# Antibody mutations against a Paracoccus gene transfer agent family protein

The target is a gene transfer agent family protein from Paracoccus: MLALTMTWPGGEHPFRLALAQLEGLQQKTDAGPEWLLFRLQSGQWLATEIFETLRFGLIGGGMGDSEAARLVGNALDRHPLISFKVPALQVLTAALYGPLDDMPGKQTLASEETPETTPEES

The starting antibody Fv, with VH and VL each numbered sequentially, is: VH: QVELVQSGAEVKKPGESLKISCKGSGYYFGLGFYGWVRQAPGKGLEWMGIIFPLNGETRYSPSFQGQVTISADKSISTAYLQWSSLKASDTAMYYCARHDLLSGKFGLHYWGQGTLVTVSS VL: DIALTQPASVSGSPGQSITISCTGTSSNIGGLAYVSWYQQHPGKAPKLMIYEDSNRASGVSNRFSGSKSGNTASLTISGLQAEDEADYYCSSFDESIKTLVFGGGTKLTVL

In silico complex, binder last:
């Protein structure tokens, strides 16, 4: 399963939620991935839901645990929390339904920009 | 283009079972979720519950928990609403509705035509 | 039993502007939940008019606008026309019951 490389407020990185990351995310958020996606879409998301989705996504994309936490934490300190909703939605959607770049109507944080990256090697 | 086609009107007696359907067609192949909405004659809209067809997870409004069963068959993009024993108070129009997952715009963009259920002796 | 509060009816004359309110609580509108608005003509399925508080759905006239402040969302229809006569419902996700809720509905009459 290939990582999704996307541009977000923390830079440009590969993201992937494999089974291990999905299990960790479910434990941290007390929500299965489809319910978590619904919460994000409905506007009733929690800051920890955003944080953990991006953190586990980076880990599944190949980043170490402490580096992922630091990167997401630093990005959240520098940008409004709402700036991370679309990236989190994209990571979850890719894990549930496949590549985000094939889905019309999605927007990145960069507004109106589609990710141009190739998947990273496994 | 997404289309939701519901099963036809039903006339039933109290105590009978019923299963109505909502078949989706179009680009999405059963992605996202289906919602069921009740509207009693002359009354407003009520959320009954939702189903995520990918894994079968359901969430019911408290008034409908244990009163109906929501299910889906993702292979044919069909959601179902089922009663084991109908009551006269179940007389209503029932709509299925769907979120536009691919647009990412939260709201019920797609609605079925409705299924009228009449329960009377 | 959680419902969003709407006036039962509103009326206006052609060309006027009207506003329909939708008041919730901190568990729905007053939190982070998005508000959507639906129009329903007699005998027809509801139609999405406004999503995510203030965005018009595809094909919806710019005479319709939505807003939200605190616990209250508003649907404003400017330049009122006879075809606007319908029932209007707001909807939001409620965290306390973990599902969507509707307002009680508002019948708009164009005089």
């Amino acid at each position: 399963m290939l990582a999704l490389t996307m541009t977000w407020p923390g830079g440009e990185h590969p993201f992937r939620l494999a089974l291990a990351q999905l299990e960790g995310l479910q434990q941290k958020t007390d929500a299965g991935p489809e319910w978590l996606l619904f919460r994000l879409q409905s506007g009733q998301w929690l800051a920890t839901e955003i944080f953990e989705t991006l953190r586990f996504g980076l880990i599944g994309g190949g980043m170490g645990d402490s580096e992922a936490a630091r990167l997401v934490g630093n990005a959240l300190d520098r940008h409004p929390l709402i700036s991370f909703k679309v990236p989190a939605l994209q990571v979850l959607t890719a894990a549930l339904y496949g590549p985000l770049d094939d889905m019309p109507g999605k927007q990145t944080l960069a507004s109106e920009e589609t990710p141009e990256t190739t998947p990273e090697e496994s | 283009q997404v289309e939701l086609v519901q099963s036809g009107a039903e006339v039933k007696k109290p105590g009978e079972s019923l299963k109505i359907s909502c078949k989706g067609s179009g680009y999405y192949f059963g992605l996202g979720f289906y919602g069921w909405v009740r509207q009693a004659p002359g009354k407003g809209l009520e959320w009954m519950g939702i189903i995520f067809p990918l894994n079968g997870e359901t969430r019911y409004s408290p008034s409908f928990q244990g009163q109906v069963t929501i299910s889906a068959d993702k292979s044919i993009s069909t959601a179902y609403l089922q009663w084991s024993s109908l009551k006269a108070s179940d007389t209503a129009m029932y709509y299925c509705a769907r979120h536009d997952l691919l647009s990412g715009k939260f709201g019920l963009h797609y609605w079925g035509q409705g299924t009228l259920v009449t329960v009377s002796s | 039993d959680i419902a969003l509060t709407q006036p039962a009816s509103v009326s206006g004359s052609p060309g006027q502007s009207i506003t329909i309110s939708c008041t919730g609580t901190s568990s729905n509108i007053g939190g982070l939940a998005y508000v959507s608005w639906y129009q329903q003509h007699p005998g027809k399925a509801p139609k999405l008019m406004i999503y995510e508080d203030s965005n018009r759905a595809s094909g919806v006239s710019n005479r319709f606008s939505g807003s939200k402040s605190g616990n209250t969302a508003s649907l404003t229809i400017s330049g009122l026309q006879a075809e606007d006569e319908a029932d209007y419902y707001c909807s939001s996700f409620d965290e306390s019951i973990k599902t969507l809720v509707f307002g009680g509905g508002t019948k708009l009459t164009v005089l």

All structures and binding outcomes here are computed predictions, not laboratory measurements.

## Mutant 1

Problem: VH Phe33 rests against target Phe38. What does VH p.Phe33Gln do?

Solution: It is predicted to be tolerated, and the starting design is kept. Glutamine only grazes target Glu34 and Phe38, but the antibody shifts and VL Leu32 meets target Trp45, which may compensate.

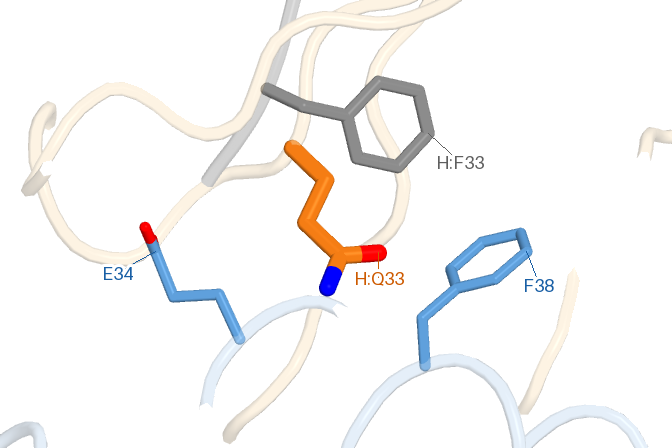
VH p.Phe33Gln beside target Glu34 and Phe38, with the old side chain gray, the new one orange and target residues blue. Each close-up shows one of several predicted models, with close polar atoms joined by dashes; the description keeps to bonds found in a majority of the models.

## Mutant 2

Problem: VH Glu57 only brushes target Trp35. Does VH p.Glu57Ile matter?

Solution: It is predicted to impair binding and is dropped. No reliable pose emerges, and the faint original contact does not explain the loss.

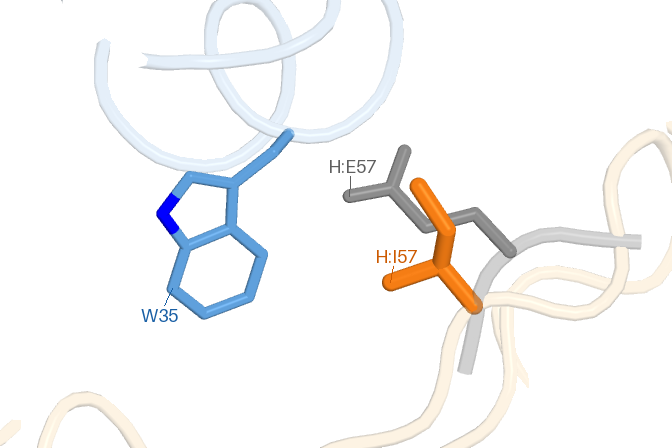
VH p.Glu57Ile beside target Trp35.

## Mutant 3

Problem: VL Tyr34 lies against target Gln41, Ser42 and Gly43, hydrogen-bonding to Lys85 and, backbone to backbone, to Ser42. How does VL p.Tyr34Leu fare?

Solution: Predicted to improve binding, it becomes the best design so far. Leucine keeps only the packing and backbone bond with target Ser42, while VL Leu32 gains target Trp45. The smaller side chain may let this design settle into a better position.

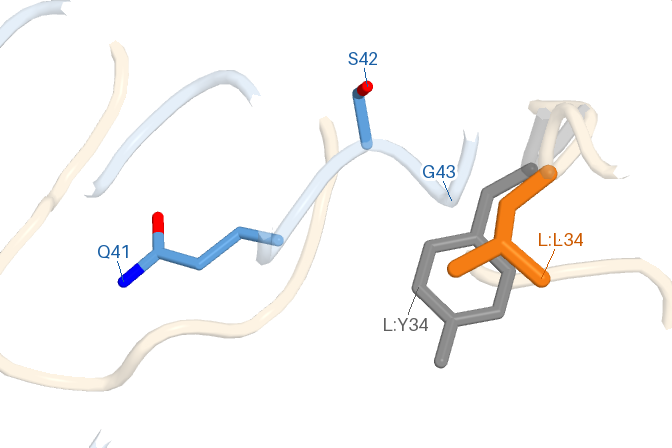
VL p.Tyr34Leu beside target Gln41, Ser42 and Gly43.

## Mutant 4

Problem: VH Leu31 contacts target Tyr97, VH Leu54 contacts target Glu34, and VH Gly104 grazes target Gln41. VL Phe93 covers target Trp35, Phe38, Ser42 and Gln44. What follows from VH p.Leu31Ile/p.Leu54His/p.Gly104Thr with VL p.Phe93Ser?

Solution: The set is predicted to be tolerated but is not kept. In a shifted pose, VH Ile31 adds target Met103, VH His54 barely reaches target Glu34, and VH Thr104 has no steady partner. VL Ser93 touches target Phe38 and hydrogen-bonds to Ser42. VL Lys98 gains target Trp35, while VL Leu32 loses its backbone bond to target Gln44. Gains and losses may cancel.

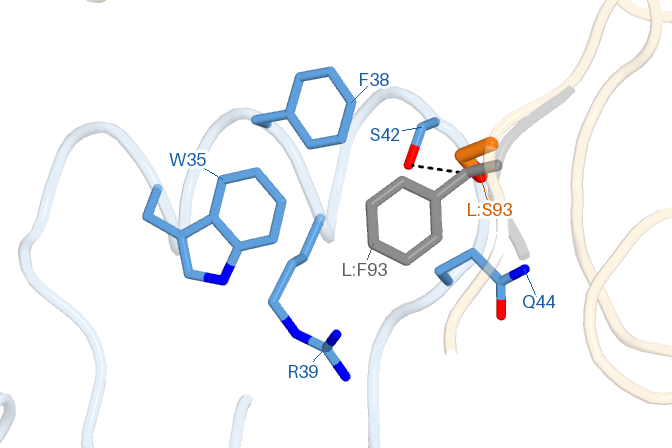
VL p.Phe93Ser beside target Trp35, Phe38, Arg39, Ser42 and Gln44.

## Mutant 5

Problem: VH Phe52 nestles against target Glu34, Trp35 and Phe38. What does adding a hydroxyl through VH p.Phe52Tyr do?

Solution: It is predicted to be severely damaging and is discarded. The complex cannot be modelled with confidence. Perhaps this largely aromatic site lacks room or a bonding partner for the hydroxyl.

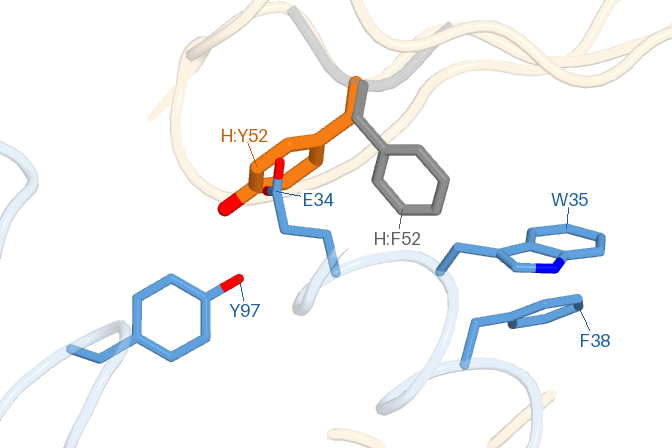
VH p.Phe52Tyr beside target Glu34, Trp35, Phe38 and Tyr97.

## Mutant 6

Problem: VL Leu32 leans on target Trp45, and its backbone hydrogen-bonds to target Gln44. What is the effect of VL p.Leu32Gly?

Solution: The mutation is predicted to impair binding, so leucine stays. Glycine loses both contacts and merely skims target Gly43, suggesting that this pose relies on them.

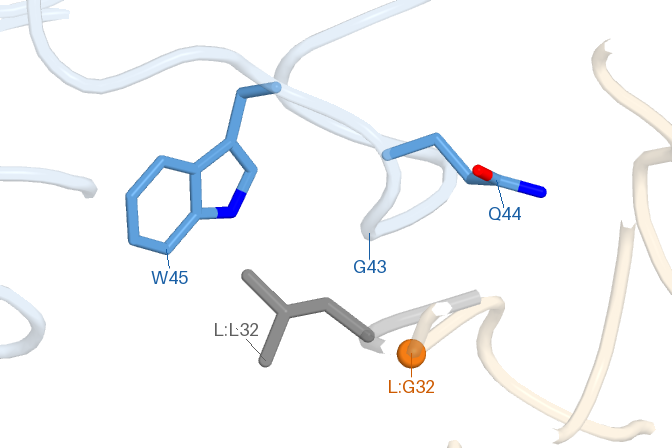
VL p.Leu32Gly beside target Gly43, Gln44 and Trp45.

## Mutant 7

Problem: VH Phe52 contacts target Glu34, Trp35 and Phe38, and VH Arg59 also lies on target Trp35. How does VH p.Phe52Arg/p.Arg59Met fare?

Solution: The pair is predicted to impair binding greatly and is dropped. No dependable pose results. Placing a charge against the target's aromatic rings may be costly, though neither mutation is tested alone.

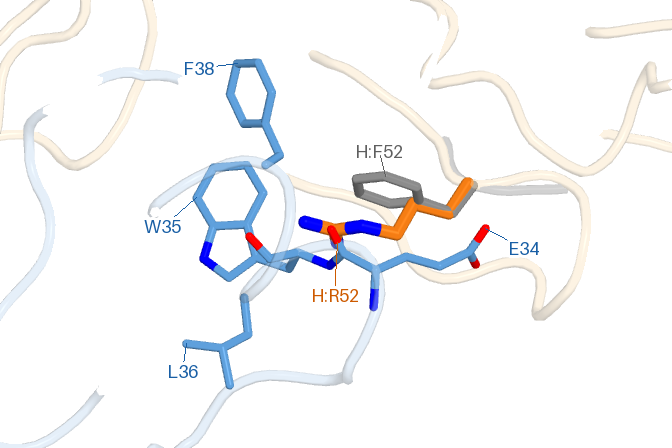
VH p.Phe52Arg beside target Glu34, Trp35, Leu36 and Phe38.

## Mutant 8

Problem: VH Glu57 grazes target Gly32 and Trp35, and VH Arg59 rests on that tryptophan. What does VH p.Glu57Asp/p.Arg59Asp do?

Solution: Predicted to be highly damaging, the pair is rejected. Its contacts are uncertain, but short, acidic aspartate probably cannot cover a tryptophan ring as arginine does.

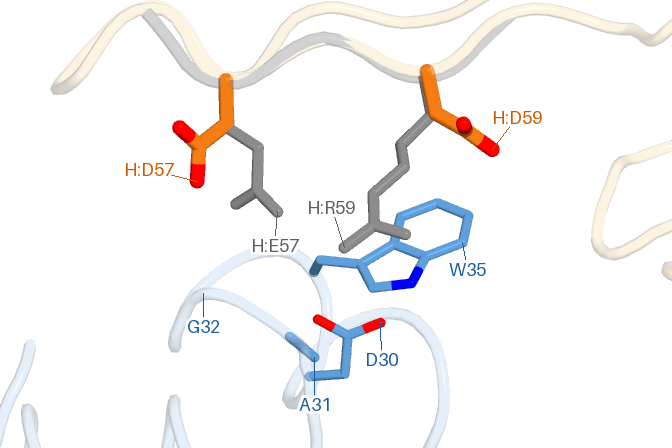
VH p.Glu57Asp/p.Arg59Asp beside target Asp30, Ala31, Gly32 and Trp35.

## Mutant 9

Problem: VH Leu31 touches target Tyr97, and VH Phe33 touches target Phe38. VL Gly31 brushes target Gln44, and VL Glu95 forms a salt bridge with target Arg39. What comes of VH p.Leu31Phe/p.Phe33Met with VL p.Gly31His/p.Glu95Met?

Solution: Together they are predicted to be advantageous, and all four are carried forward. VH Phe31 spans target Tyr97 and Met103, and VH Met33 keeps target Phe38. VL His31 hydrogen-bonds to target Gln44, while VL Met95 lies along target Arg39, Gln44 and Leu46.

As the pose shifts, VH Tyr27 bonds to the backbone of target Gly105, and VL Phe93 gains target Arg39 and a backbone bond to Gln44. VL Leu32 loses its hold on target Gln44 and Trp45. Broader packing may explain the gain, but no single mutation can be credited.

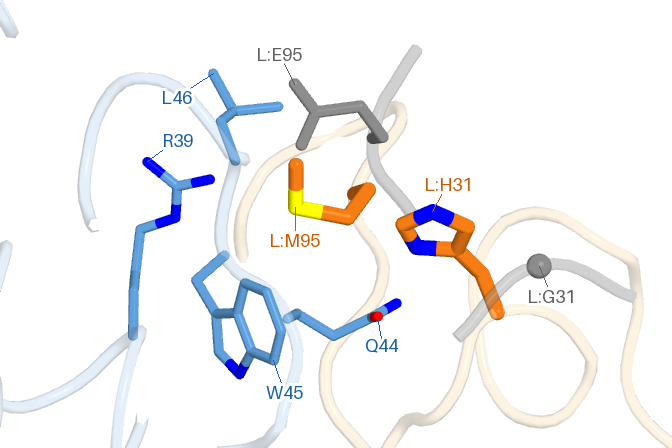
VL p.Gly31His/p.Glu95Met beside target Arg39, Gln44, Trp45 and Leu46.

## Mutant 10

Problem: VH Leu101 contacts target Glu34, Phe38 and Tyr97, and its backbone bonds to Gln41. VH Ser103 touches target Leu109, VH Lys105 has no steady partner, and the VL Asn28 backbone bonds to target Gln44. How does VH p.Leu101Thr/p.Ser103Val/p.Lys105Thr with VL p.Asn28His fare?

Solution: This set is predicted to impair binding sharply and is dropped. The antibody cannot be placed reliably. Losing the hydrophobic packing of VH Leu101 is a plausible cause, although the other mutations may contribute.

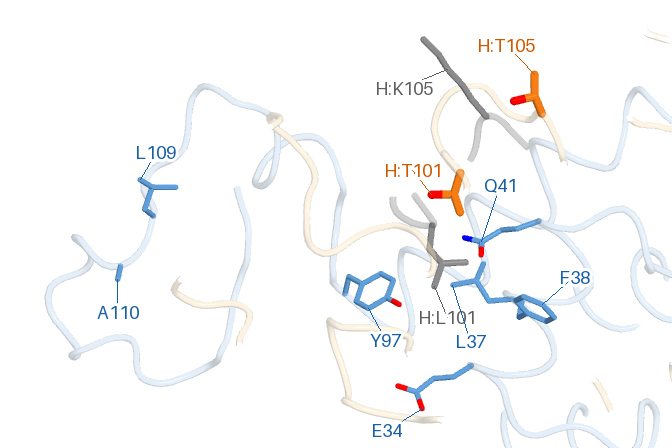
VH p.Leu101Thr/p.Lys105Thr beside target Glu34, Phe38, Gln41, Tyr97 and Leu109.

## Mutant 11

Problem: VL Met95 lies along target Arg39, Gln44 and Leu46. What does VL p.Met95Asp change?

Solution: Predicted binding is about the same, and methionine stays. Aspartate forms a salt bridge with target Arg39, while VH Tyr27 loses its bond to target Gly105. Charge pairing apparently can substitute for packing here.

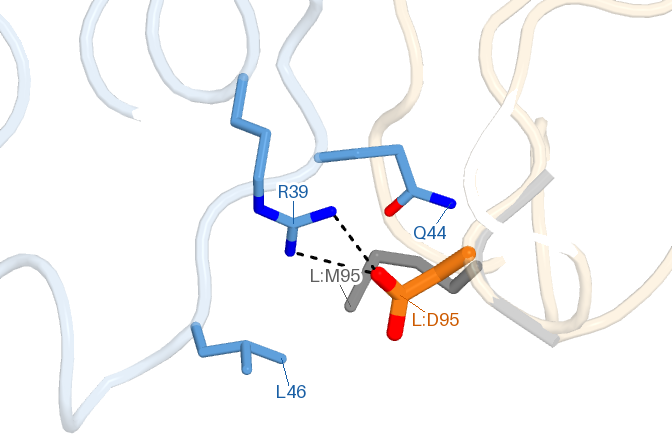
VL p.Met95Asp beside target Arg39, Gln44 and Leu46.

## Mutant 12

Problem: VL Leu34 holds target Ser42 through packing and a backbone bond. What does the reversal VL p.Leu34Tyr do?

Solution: It is predicted to be tolerated, and leucine is retained. Tyrosine keeps target Ser42 and regains Gln41, Gly43 and Lys85, while the VH Tyr27 bond to target Gly105 disappears. Leucine's earlier advantage seems to depend on the surrounding sequence.

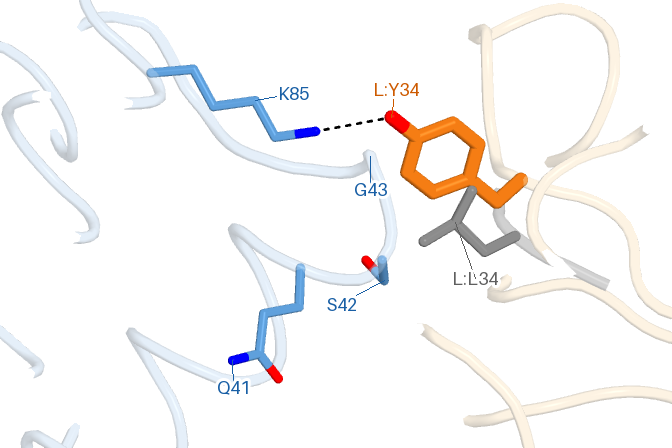
VL p.Leu34Tyr beside target Gln41, Ser42, Gly43 and Lys85.

## Mutant 13

Problem: VH Asp100 lightly touches target Gln41, Leu109 and Glu112. Does VH p.Asp100Leu matter?

Solution: The swap is predicted to be neutral and is not adopted. Leucine finds no lasting contact, so this side chain probably contributes little to the interface.

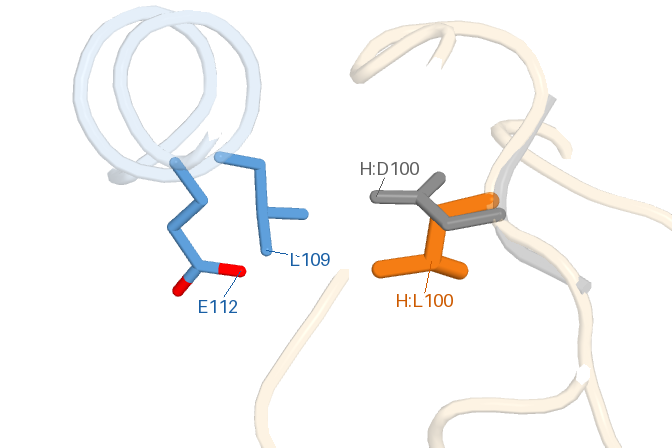
VH p.Asp100Leu beside target Leu109 and Glu112.

## Mutant 14

Problem: VL Leu32 now only skims target Ser42, Gly43 and Gln44. VL Phe93 contacts target Trp35, Phe38, Arg39, Ser42 and Gln44, with a backbone bond to Gln44. How does VL p.Leu32Gly/p.Phe93Leu fare?

Solution: The pair is predicted to improve binding and gives the best design so far. Both positions keep their contacts as the pose shifts. VL Lys98 gains target Trp35 as VH Ile50 loses it, VH Leu101 leaves target Glu34, and VH Tyr27 loses its bond to target Gly105.

These contacts do not clearly explain the gain. Glycine may be acceptable now because the interactions it removed in mutant 6 are already gone.

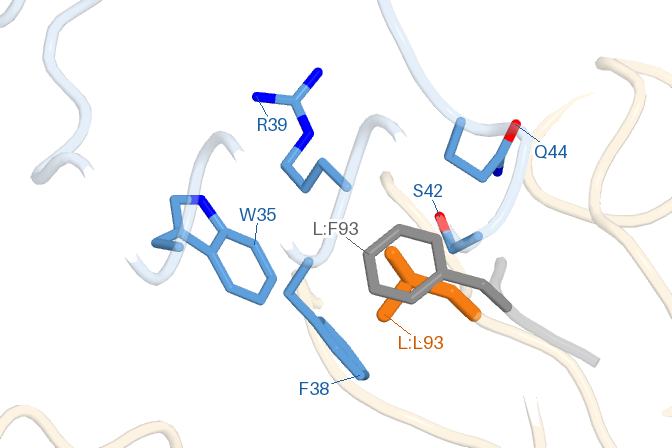
VL p.Phe93Leu beside target Trp35, Phe38, Arg39, Ser42 and Gln44.

## Mutant 15

Problem: VH Phe52 contacts target Glu34, Trp35 and Phe38, and VH Leu54 also touches target Glu34. VL Leu34 holds target Ser42, and VL Met95 meets target Arg39 and Gln44. What follows from VH p.Phe52Lys/p.Leu54Asn with VL p.Leu34Ser/p.Met95Pro?

Solution: The combination is predicted to be severely damaging and is discarded. No trustworthy pose emerges. The cause is not isolated, but every mutant replacing VH Phe52 fares similarly, which points to that ring.

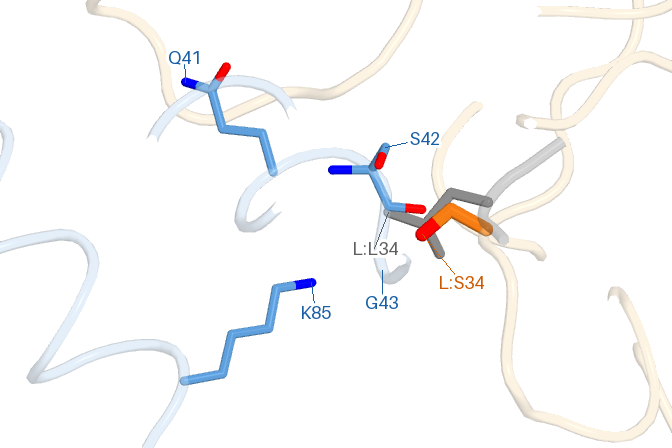
VL p.Leu34Ser beside target Gln41, Ser42, Gly43 and Lys85.

## What the target wants from a binder

The overall best is mutant 14, predicted to bind far better than the starting design. It carries VH p.Leu31Phe/p.Phe33Met and VL p.Gly31His/p.Leu32Gly/p.Tyr34Leu/p.Phe93Leu/p.Glu95Met.

Its sequence is: VH: QVELVQSGAEVKKPGESLKISCKGSGYYFGFGMYGWVRQAPGKGLEWMGIIFPLNGETRYSPSFQGQVTISADKSISTAYLQWSSLKASDTAMYYCARHDLLSGKFGLHYWGQGTLVTVSS VL: DIALTQPASVSGSPGQSITISCTGTSSNIGHGALVSWYQQHPGKAPKLMIYEDSNRASGVSNRFSGSKSGNTASLTISGLQAEDEADYYCSSLDMSIKTLVFGGGTKLTVL

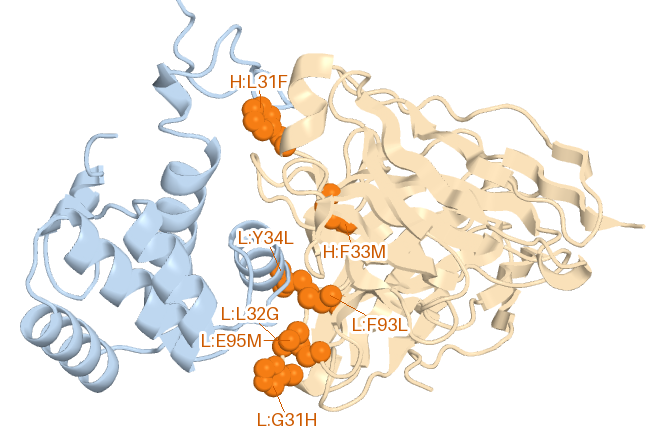
The final complex, with the target pale blue, the binder pale orange and side chains that differ from the start as orange spheres.

The predictions favor largely hydrophobic cover for target Trp35 and Phe38, supplied by the rings of VH Phe52 and Phe106, the long side chain of VH Arg59, and aliphatic VH Met33, VH Leu101 and VL Leu93. A second patch, around target Tyr97 and Met103, takes nonpolar VH Phe31, Leu101 and Leu102.

The favored design also makes hydrogen bonds from VH His99 to target Gln41, from the VL Leu34 backbone to target Ser42, and from VL His31 and nearby backbone to target Gln44. There is some latitude: in the mutant 9 background, VL position 34 accepts leucine or tyrosine, and VL position 95 can meet target Arg39 with methionine or aspartate.

The predictions disfavor tyrosine at VH position 52 and isoleucine at VH position 57, as well as combinations that put a charge at VH position 52 or replace VH Arg59 or Leu101. They favor keeping VL Leu32 while it rests on target Trp45, so each mutation is best judged in the pose where it will act.